# Designing a minibinder for ribonuclease P protein component 4

The target is ribonuclease P protein component 4 from a Candidatus Helarchaeota archaeon, possibly just one domain of it. Ribonuclease P trims the 5′ ends of precursor tRNAs. The site is a largely helical surface where lysines and arginines lie among hydrophobic side chains.

Target sequence: MANRIIKRKKFIKKIASEQIIVLFEQAKQIFKEDPGKSQRYTDMARAISKKCKARIPGQYKIQICRHCKSYLMPGKNCRIRIRSNKKRHMTITCFNCKKSTRYYY

The starting binder has 82 residues and meets the site with two helices and the loop between them.

Starting sequence: QQEQIEQIKEQIEQIMDIFSELIDSFHDYDDDDDEYKDYIFAQALKIMGSFLQQMNKQLQQLKQQQKKKKKKKKKKKKKKQQ

Folding the sequences together gives this model.
Amino acid sequence: MANRIIKRKKFIKKIASEQIIVLFEQAKQIFKEDPGKSQRYTDMARAISKKCKARIPGQYKIQICRHCKSYLMPGKNCRIRIRSNKKRHMTITCFNCKKSTRYYY
Amino acid sequence: QQEQIEQIKEQIEQIMDIFSELIDSFHDYDDDDDEYKDYIFAQALKIMGSFLQQMNKQLQQLKQQQKKKKKKKKKKKKKKQQ
Repeated sequence: MANRIIKRKKFIKKIASEQIIVLFEQAKQIFKEDPGKSQRYTDMARAISKKCKARIPGQYKIQICRHCKSYLMPGKNCRIRIRSNKKRHMTITCFNCKKSTRYYY
Repeated sequence: QQEQIEQIKEQIEQIMDIFSELIDSFHDYDDDDDEYKDYIFAQALKIMGSFLQQMNKQLQQLKQQQKKKKKKKKKKKKKKQQ
């Protein structure tokens, strides 16, 4: 019984993860023409992730502002800066909420 | 080509509305309630994502064709002015 539930949840998470990727790619493609629709795709991807308990891959997580959840397009509604003070890191500043997020790589 | 672009845009919006309703309808609280229901939901997600991908691909192809047409017209206009 528990083994069947785990396998069923894993299958649902796999399909959900695939659709999350599809939705982020659509958000990227439409952003220039319709930022509102781009945000709708992003919100749908986040909703799938939440409801199906499917992890959003790291490469797409950085495309969402951690504070206001806006879809981020470099050079349009956010700024990316690379620093190498103590550790190499990337700082993304969201222009919608004016907050910054630091990523170490 | 422009009429086809607007028709595809409308279809994409309709698919997005249905997809949003599908996502909102998922209820995870009864995990052991119905295995069949979970598989149907997963399949529906897959189908809706596939429709969006196909429609957006068609839209981009038509926009590229429209771009090439405008480029050819611009080149012809310059040639006539000489």

Structures and binding changes alike are computed by a model, not measured. Every swap is made in the binder, and each trial is built on and compared with the running best.

## Trial 1: L45K

Leu45, in the binder's second helix, lightly brushes target Ile15, Ala16, Gln19, Ile48 and Cys52. Tighter or looser binding after L45K?

Prediction: Far looser. The model cannot place this variant with confidence. Lysine probably brings a charge into a mostly hydrophobic space, where it gives up water without finding a partner.

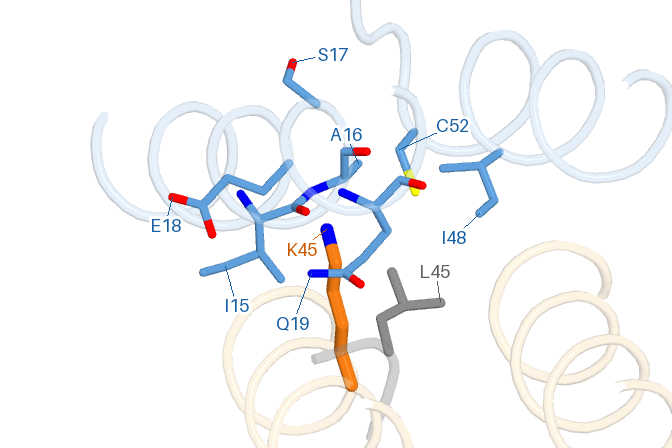
L45K, laid onto the earlier pose near target Ile15, Ala16, Gln19, Ile48 and Cys52, with the old side chain gray, the new one orange and target residues blue. Throughout, dashed lines are the polar contacts of just the one model drawn; some don't hold up in repeat predictions, and the text doesn't count them.

## Trial 2: F26N

Phe26, in the binder's loop, rests against target Lys51. What's the binding verdict on F26N?

Prediction: Unfavorable, with weaker binding. Asn26 still meets Lys51 and forms a backbone hydrogen bond with it, but binder Asp24 loses its own. A small polar group seems a poor substitute for the broad ring.

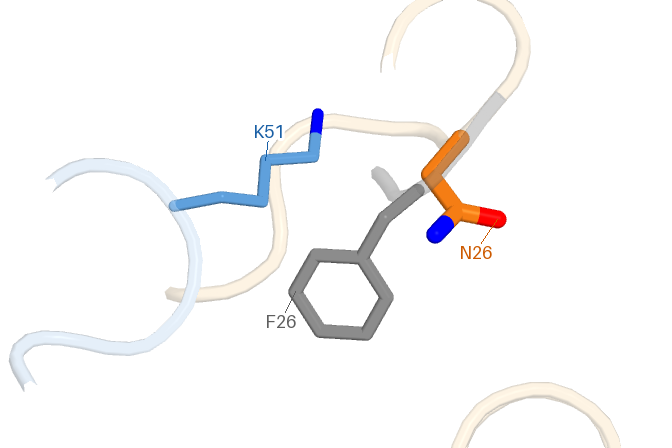
F26N beside target Lys51.

## Trial 3: Q43L

Gln43, in the second helix, makes no lasting contact with the target. Could Q43L weaken the interaction?

Prediction: Unlikely; it should strengthen it. Leu43 makes no lasting contact either, but binder Asp38 gains a salt bridge to target Lys9, and binder Leu45 settles against target Ala16. The effect appears indirect, perhaps through a steadier helix. Q43L enters the running best.

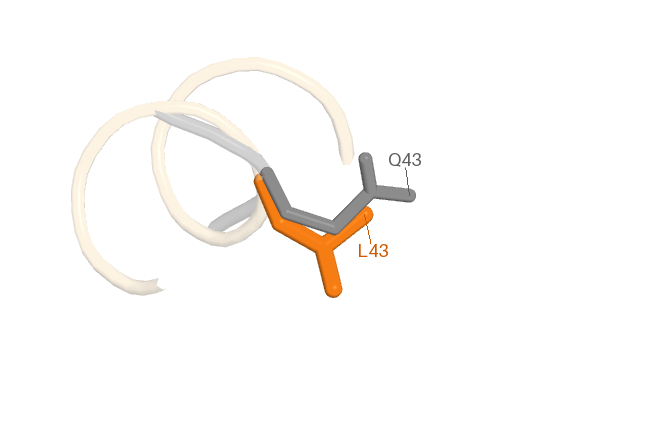
Q43L, with no target residue close enough to draw.

## Trial 4: S20E/K63I

Ser20, in the first helix, grazes target Arg40 and Met44. Lys63, in the second, forms a salt bridge with target Glu33. Would I regret ordering S20E/K63I, binding-wise?

Prediction: No, binding should improve. Glu20 pairs with Arg40 and lies against Met44, while Ile63 only skims Glu33, and the Asp38 bridge to target Lys9 disappears. Glutamate's reach and charge plausibly help, but the swaps' effects cannot be separated. Both are carried forward.

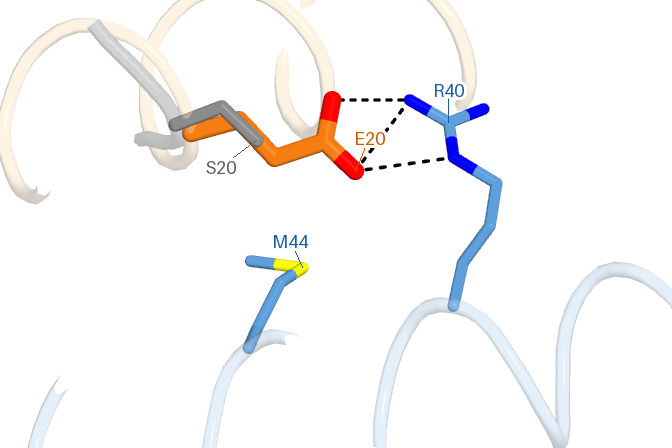
S20E with target Arg40 and Met44.

## Trial 5: F26E

In the running best, Phe26 contacts target Ile12, Lys51 and Cys52 and has a backbone hydrogen bond with Lys51. How does F26E rate as a change to binding?

Prediction: Harmful, most likely. Glu26 holds no lasting contact, and the links from binder Asp24 to target Lys51 and binder Asp28 to target Lys9 vanish. Despite the nearby lysine, this spot seems to value a ring above a negative charge.

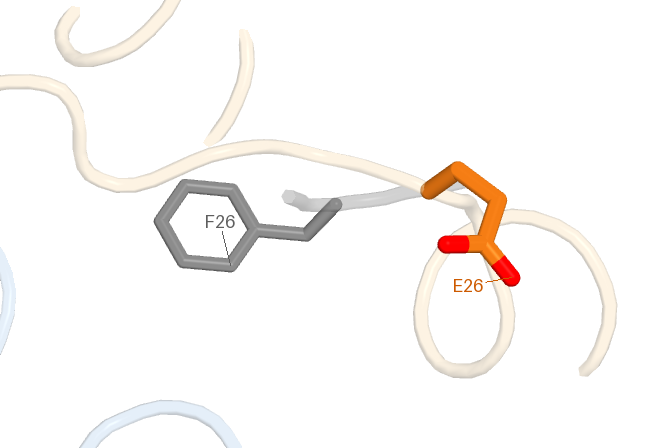
F26E, with the old binder laid onto the new pose and no target residue close enough to draw.

## Trial 6: I63Q

Ile63 sits just within reach of target Glu33. Would I63Q be a gain or a loss for binding?

Prediction: A loss. Gln63 makes the same faint contact and nothing else shifts, so the contacts do not explain the drop.

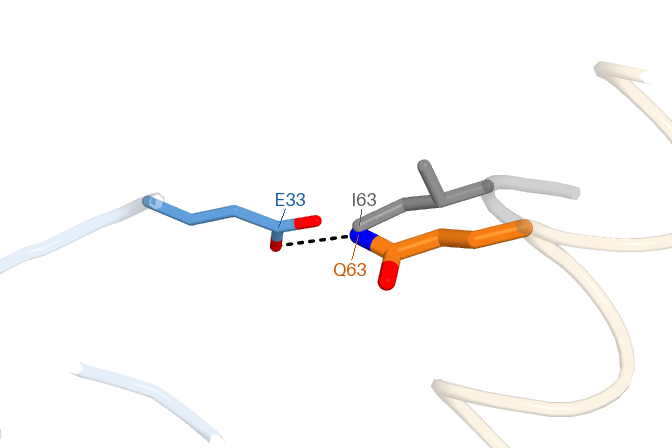
I63Q near target Glu33.

## Trial 7: I23R/Q53N

Ile23, in the first helix, nestles against target Met44, Ala47 and Ile48. Gln53, in the second, touches target Val22. Tighter or looser after I23R/Q53N?

Prediction: Much looser. No reliable bound arrangement emerges. Arginine is the likelier cause, since it puts a long, charged side chain on a hydrophobic patch beside target Lys51, though shortening residue 53 may contribute.

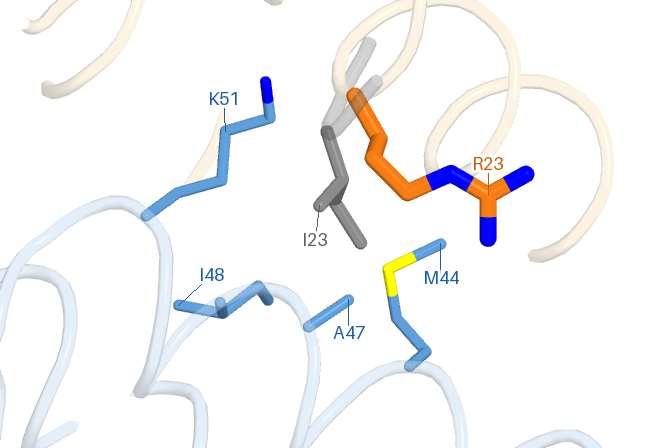
I23R with target Met44, Ala47, Ile48 and Lys51.

## Trial 8: I12A/L52W

Binder Ile12, in the first helix, brushes target Lys37 and Tyr41, and binder Leu52, in the second, leans on Tyr41. What's the verdict on I12A/L52W?

Prediction: Strongly unfavorable for binding. Ala12 loses touch, while Trp52 spreads across target Val22, Leu23, Gln26 and Tyr41. Binder Phe19 comes away from target Leu23 and Ile48, suggesting that tryptophan's extra contacts come at the price of crowding. The alanine may also cost something.

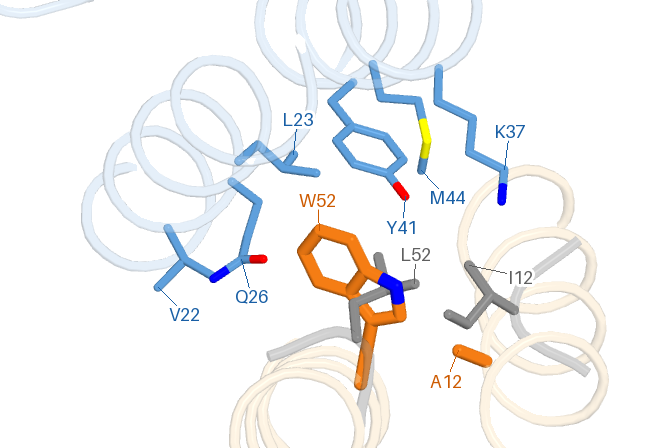
I12A/L52W with target Val22, Leu23, Gln26, Lys37, Tyr41 and Met44.

## Trial 9: Y39W/N56Y

In the second helix, Tyr39 lies against target Arg8 and Phe11, and Asn56 hydrogen-bonds to target Gln26 and Tyr41. Could Y39W/N56Y weaken the interaction?

Prediction: Yes, it likely weakens it greatly. Trp39 keeps the same partners, but Tyr56 loses the hydrogen bonds and only grazes target Gln26 and Ile30. That points to position 56 needing a compact polar group, although neither swap is tried alone.

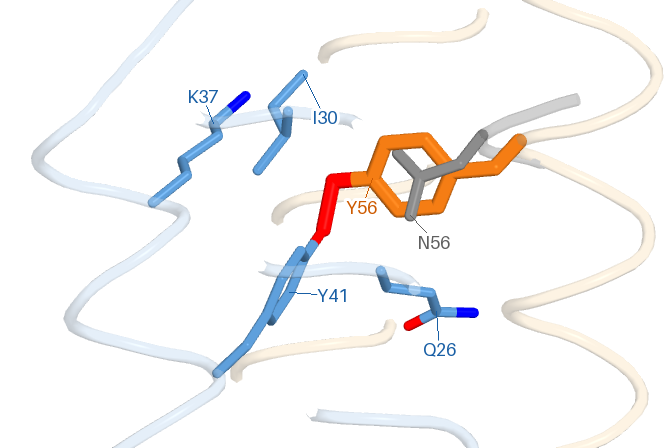
N56Y with target Gln26, Ile30, Lys37 and Tyr41.

## Trial 10: D24A/E35V

Asp24, in the first helix, has a backbone hydrogen bond with target Lys51. Glu35, in the loop, pairs with target Arg4 and touches Arg8. Is D24A/E35V an order I'd regret?

Prediction: Not really; binding should be about the same. Ala24 keeps the bond, which evidently needs no acidic side chain. Val35 retains Arg8 but loses the Arg4 bridge, which may be too exposed to water to matter much. Neither swap is kept.

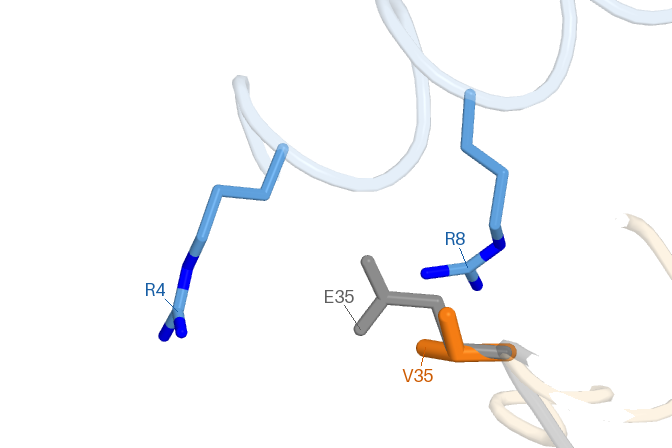
E35V with target Arg4 and Arg8.

## Trial 11: E13K/Y39R

Glu13, in the first helix, forms a salt bridge with target Arg40, and Tyr39 covers target Arg8 and Phe11. How does E13K/Y39R rate for binding?

Prediction: Very harmful, most likely. Lys13 only skims target Lys37 and Arg40, and Arg39 finds no lasting partner. Both swaps put positive charge opposite positive charge, so repulsion probably compounds the loss of the bridge and the ring.

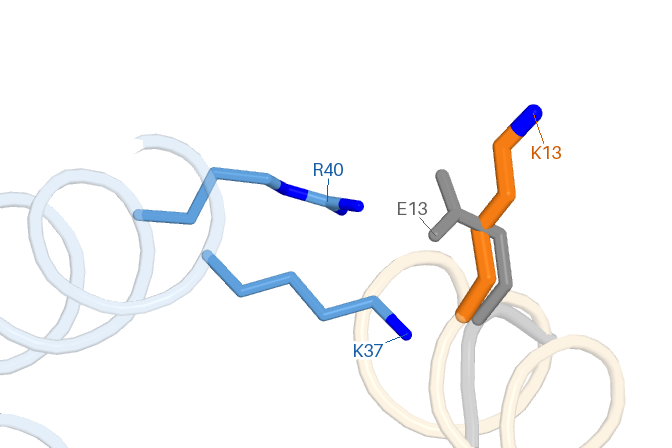
E13K with target Lys37 and Arg40.

## Trial 12: I23T/F26Y

Ile23 sits on target Met44, Ala47 and Ile48, and Phe26 on target Ile12, Lys51 and Cys52. Would I23T/F26Y be a gain or a loss?

Prediction: Neither one. Thr23, branched like isoleucine, keeps those partners and adds Lys51. Tyr26 retains only the backbone hydrogen bond with Lys51, while contacts elsewhere along the first helix shift and may compensate. The running best stands.

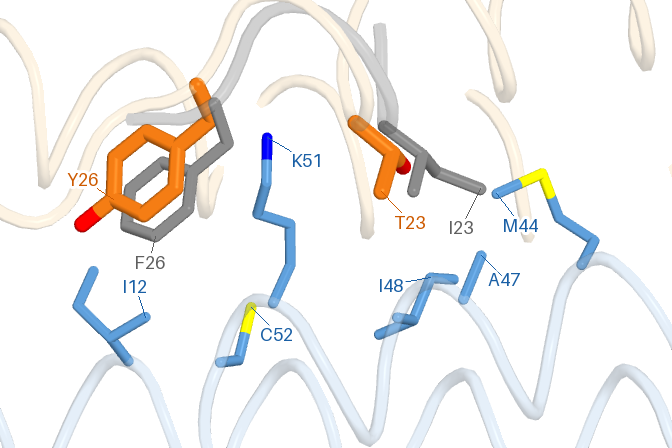
I23T/F26Y with target Ile12, Met44, Ala47, Ile48, Lys51 and Cys52.

## Trial 13: E35N/K67I

Glu35 engages target Arg4 and Arg8, while Lys67, far along the second helix, just reaches target Glu33. Tighter or looser after E35N/K67I?

Prediction: Neither, really. Both new residues lack lasting contact with the target. Together with trial 10, this suggests that these outlying charges contribute little. The pair is set aside.

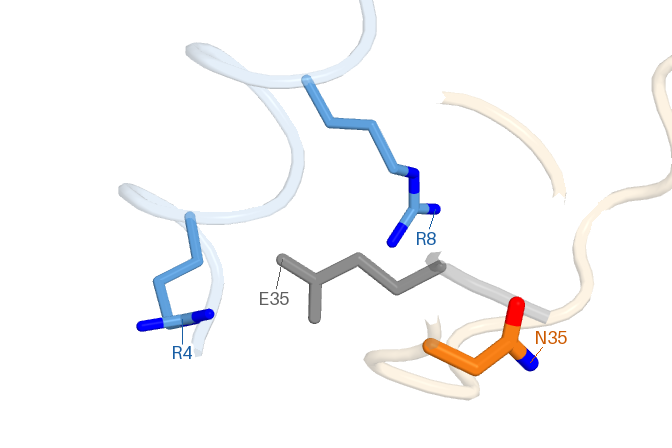
E35N with target Arg4 and Arg8.

## Trial 14: E20L/F26W

Glu20 pairs with target Arg40 and touches Met44, and Phe26 lies against target Ile12, Lys51 and Cys52. What's the binding verdict on E20L/F26W?

Prediction: Indifferent, with no real change. Leu20 keeps Met44 but gives up the salt bridge, and Trp26 preserves phenylalanine's contacts. The loop seems to have room for a larger ring, though the swaps could be offsetting each other. Neither is kept.

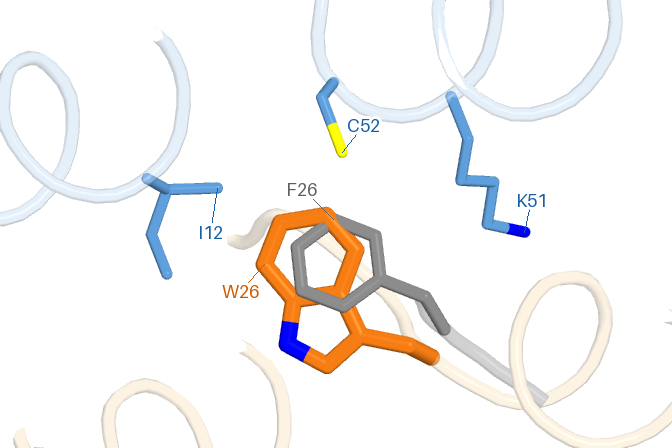
F26W with target Ile12, Lys51 and Cys52.

## Trial 15: Q53E/I63L

Gln53 rests on target Val22, and Ile63 brushes target Glu33. Could Q53E/I63L weaken the interaction?

Prediction: Yes, it likely does. Glu53 adds target Gln26 to its partners and Leu63 sits more firmly on Glu33, so lost contact is not the explanation. An unpaired charge beside hydrophobic Val22 may be costly, or position 63 may prefer isoleucine, as trial 6 hints.

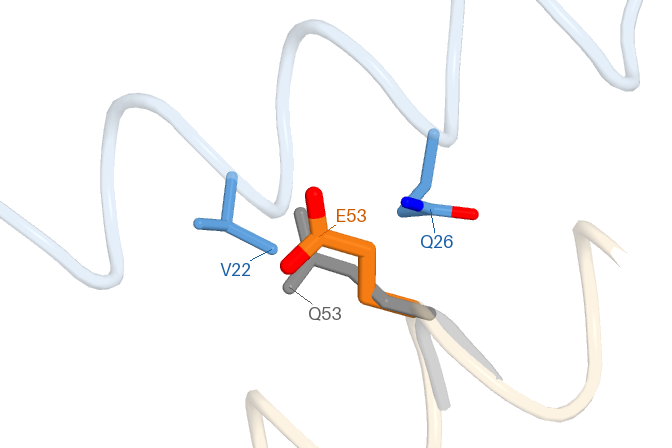
Q53E with target Val22 and Gln26.

## Trial 16: E13F/F26N

Glu13 bridges to target Arg40, and Phe26 holds the loop against target Ile12, Lys51 and Cys52. Would I regret ordering E13F/F26N?

Prediction: Probably; binding should get much worse. Phe13 only grazes Arg40, and Asn26 loses hold of the target. F26N alone is unfavorable in trial 2, on an earlier design, and removing Glu13's charge plausibly deepens the loss.

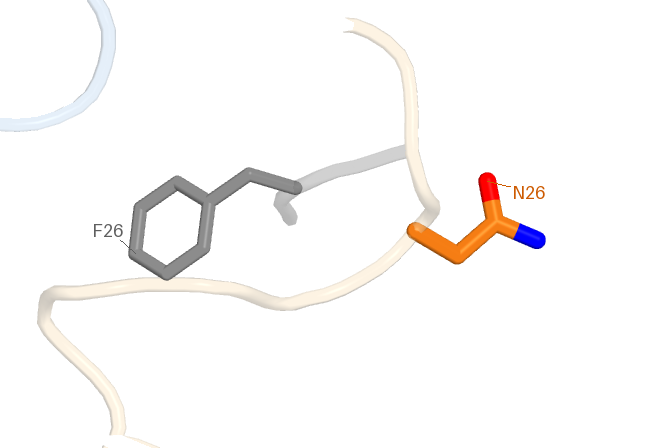
F26N, with the old binder laid onto the new pose and no target residue close enough to draw.

## Trial 17: D24A/D38N

Asp24 has its backbone bond with target Lys51. Asp38, early in the second helix, touches target Ile12 and forms a salt bridge with Arg8. How does D24A/D38N rate for binding?

Prediction: Harmful, most likely. Ala24 keeps its bond, but Asn38 loses Arg8 and only brushes Ile12. The bridges from binder Asp28 and Glu35 to target Lys9 and Arg4 also go. Since D24A is tolerated in trial 10's pairing, the missing charge at 38 is the stronger suspect.

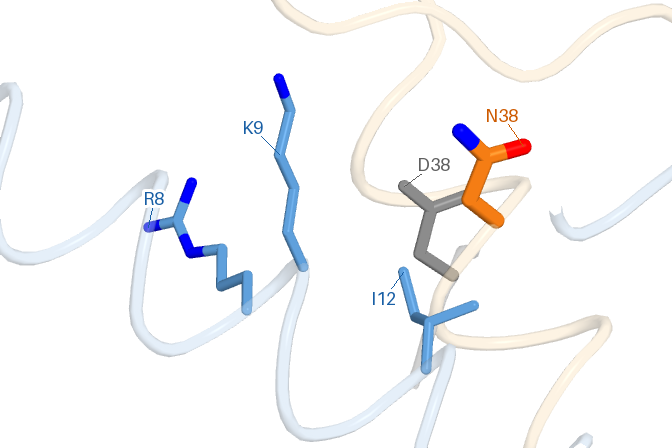
D38N with target Arg8, Lys9 and Ile12.

## Trial 18: E20H/G49A

Glu20 contacts target Arg40 and Met44, while Gly49, in the second helix, lies just within reach of target Gln19 and Val22. Would E20H/G49A be a gain or a loss?

Prediction: Neither one. His20 makes no lasting contact, and Ala49 rests its methyl group on Gln19. Either helix-friendly alanine offsets the loss or, as trial 14 also suggests, the Glu20 bridge is dispensable. The running best is unchanged.

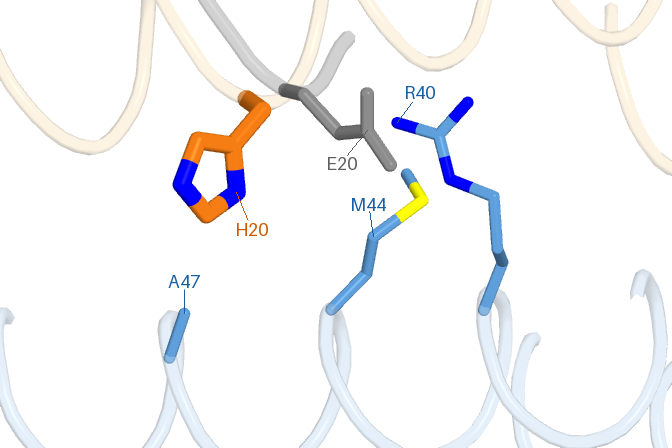
E20H with target Arg40, Met44 and Ala47.

## Trial 19: K46R/Q60L

In the second helix, Lys46 lies along target Ile15, and Gln60 skims target Ile30 and Glu33. Tighter or looser after K46R/Q60L?

Prediction: Tighter. Arg46 keeps Ile15 and adds a salt bridge to target Glu18, while Leu60 settles against target Gln29 and Ile30. Here a positive side chain has an acidic partner, and leucine offers Ile30 a hydrophobic surface. Either or both could account for the gain, and both are carried forward.

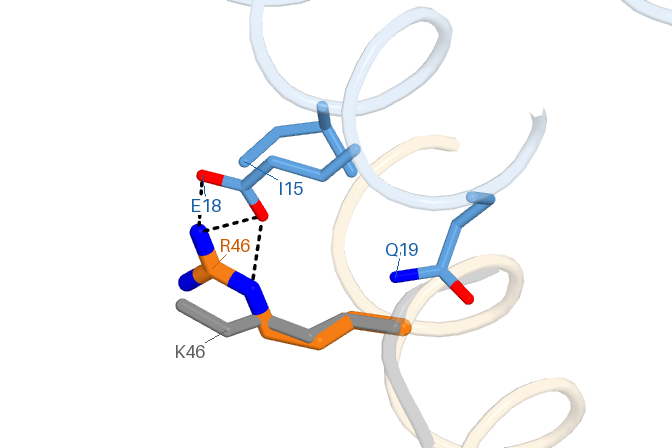
K46R with target Ile15, Glu18 and Gln19.

## The final design

The overall best carries S20E/Q43L/K46R/Q60L/K63I. It is predicted to bind far better than the starting design, with a confidently modelled interface.

Final sequence: QQEQIEQIKEQIEQIMDIFEELIDSFHDYDDDDDEYKDYIFALALRIMGSFLQQMNKQLLQLIQQQKKKKKKKKKKKKKKQQ

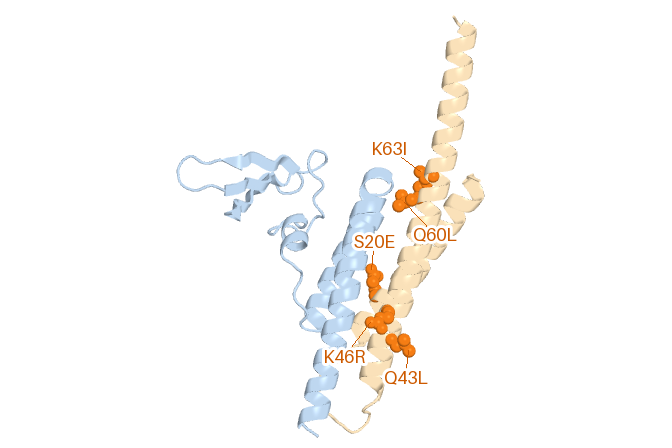
The final complex, with the target pale blue, the binder pale orange and the side chains that differ from the start as orange spheres.

## What this target wants from a binder

The predictions favor a hydrophobic center. Binder Met16, Phe19 and Ile23 cover the target surface around Met44 and Ile48, with threonine tolerated at 23 in one pairing. Leucine suits positions 45 and 52, and the loop does best with an aromatic ring at 26, near target Lys51 and Cys52.

Around that center, they favor matched polar groups: Glu13 facing target Lys37 and Arg40, Asp38 facing target Arg8, and a compact Asn56 bonding to target Gln26 and Tyr41. Tyr39 supplies a ring against target Phe11. Much of this evidence comes from paired swaps, as does the support for Arg46 opposite target Glu18 and Leu60 opposite target Ile30. Leu43 and Ile63 are favored despite little direct contact, while positions 20, 24, 35 and 67 appear more forgiving.

The predictions argue against positive charge in the hydrophobic center or opposite the target's basic residues, against asparagine or glutamate at 26, and probably against bulky rings at 52 and 56.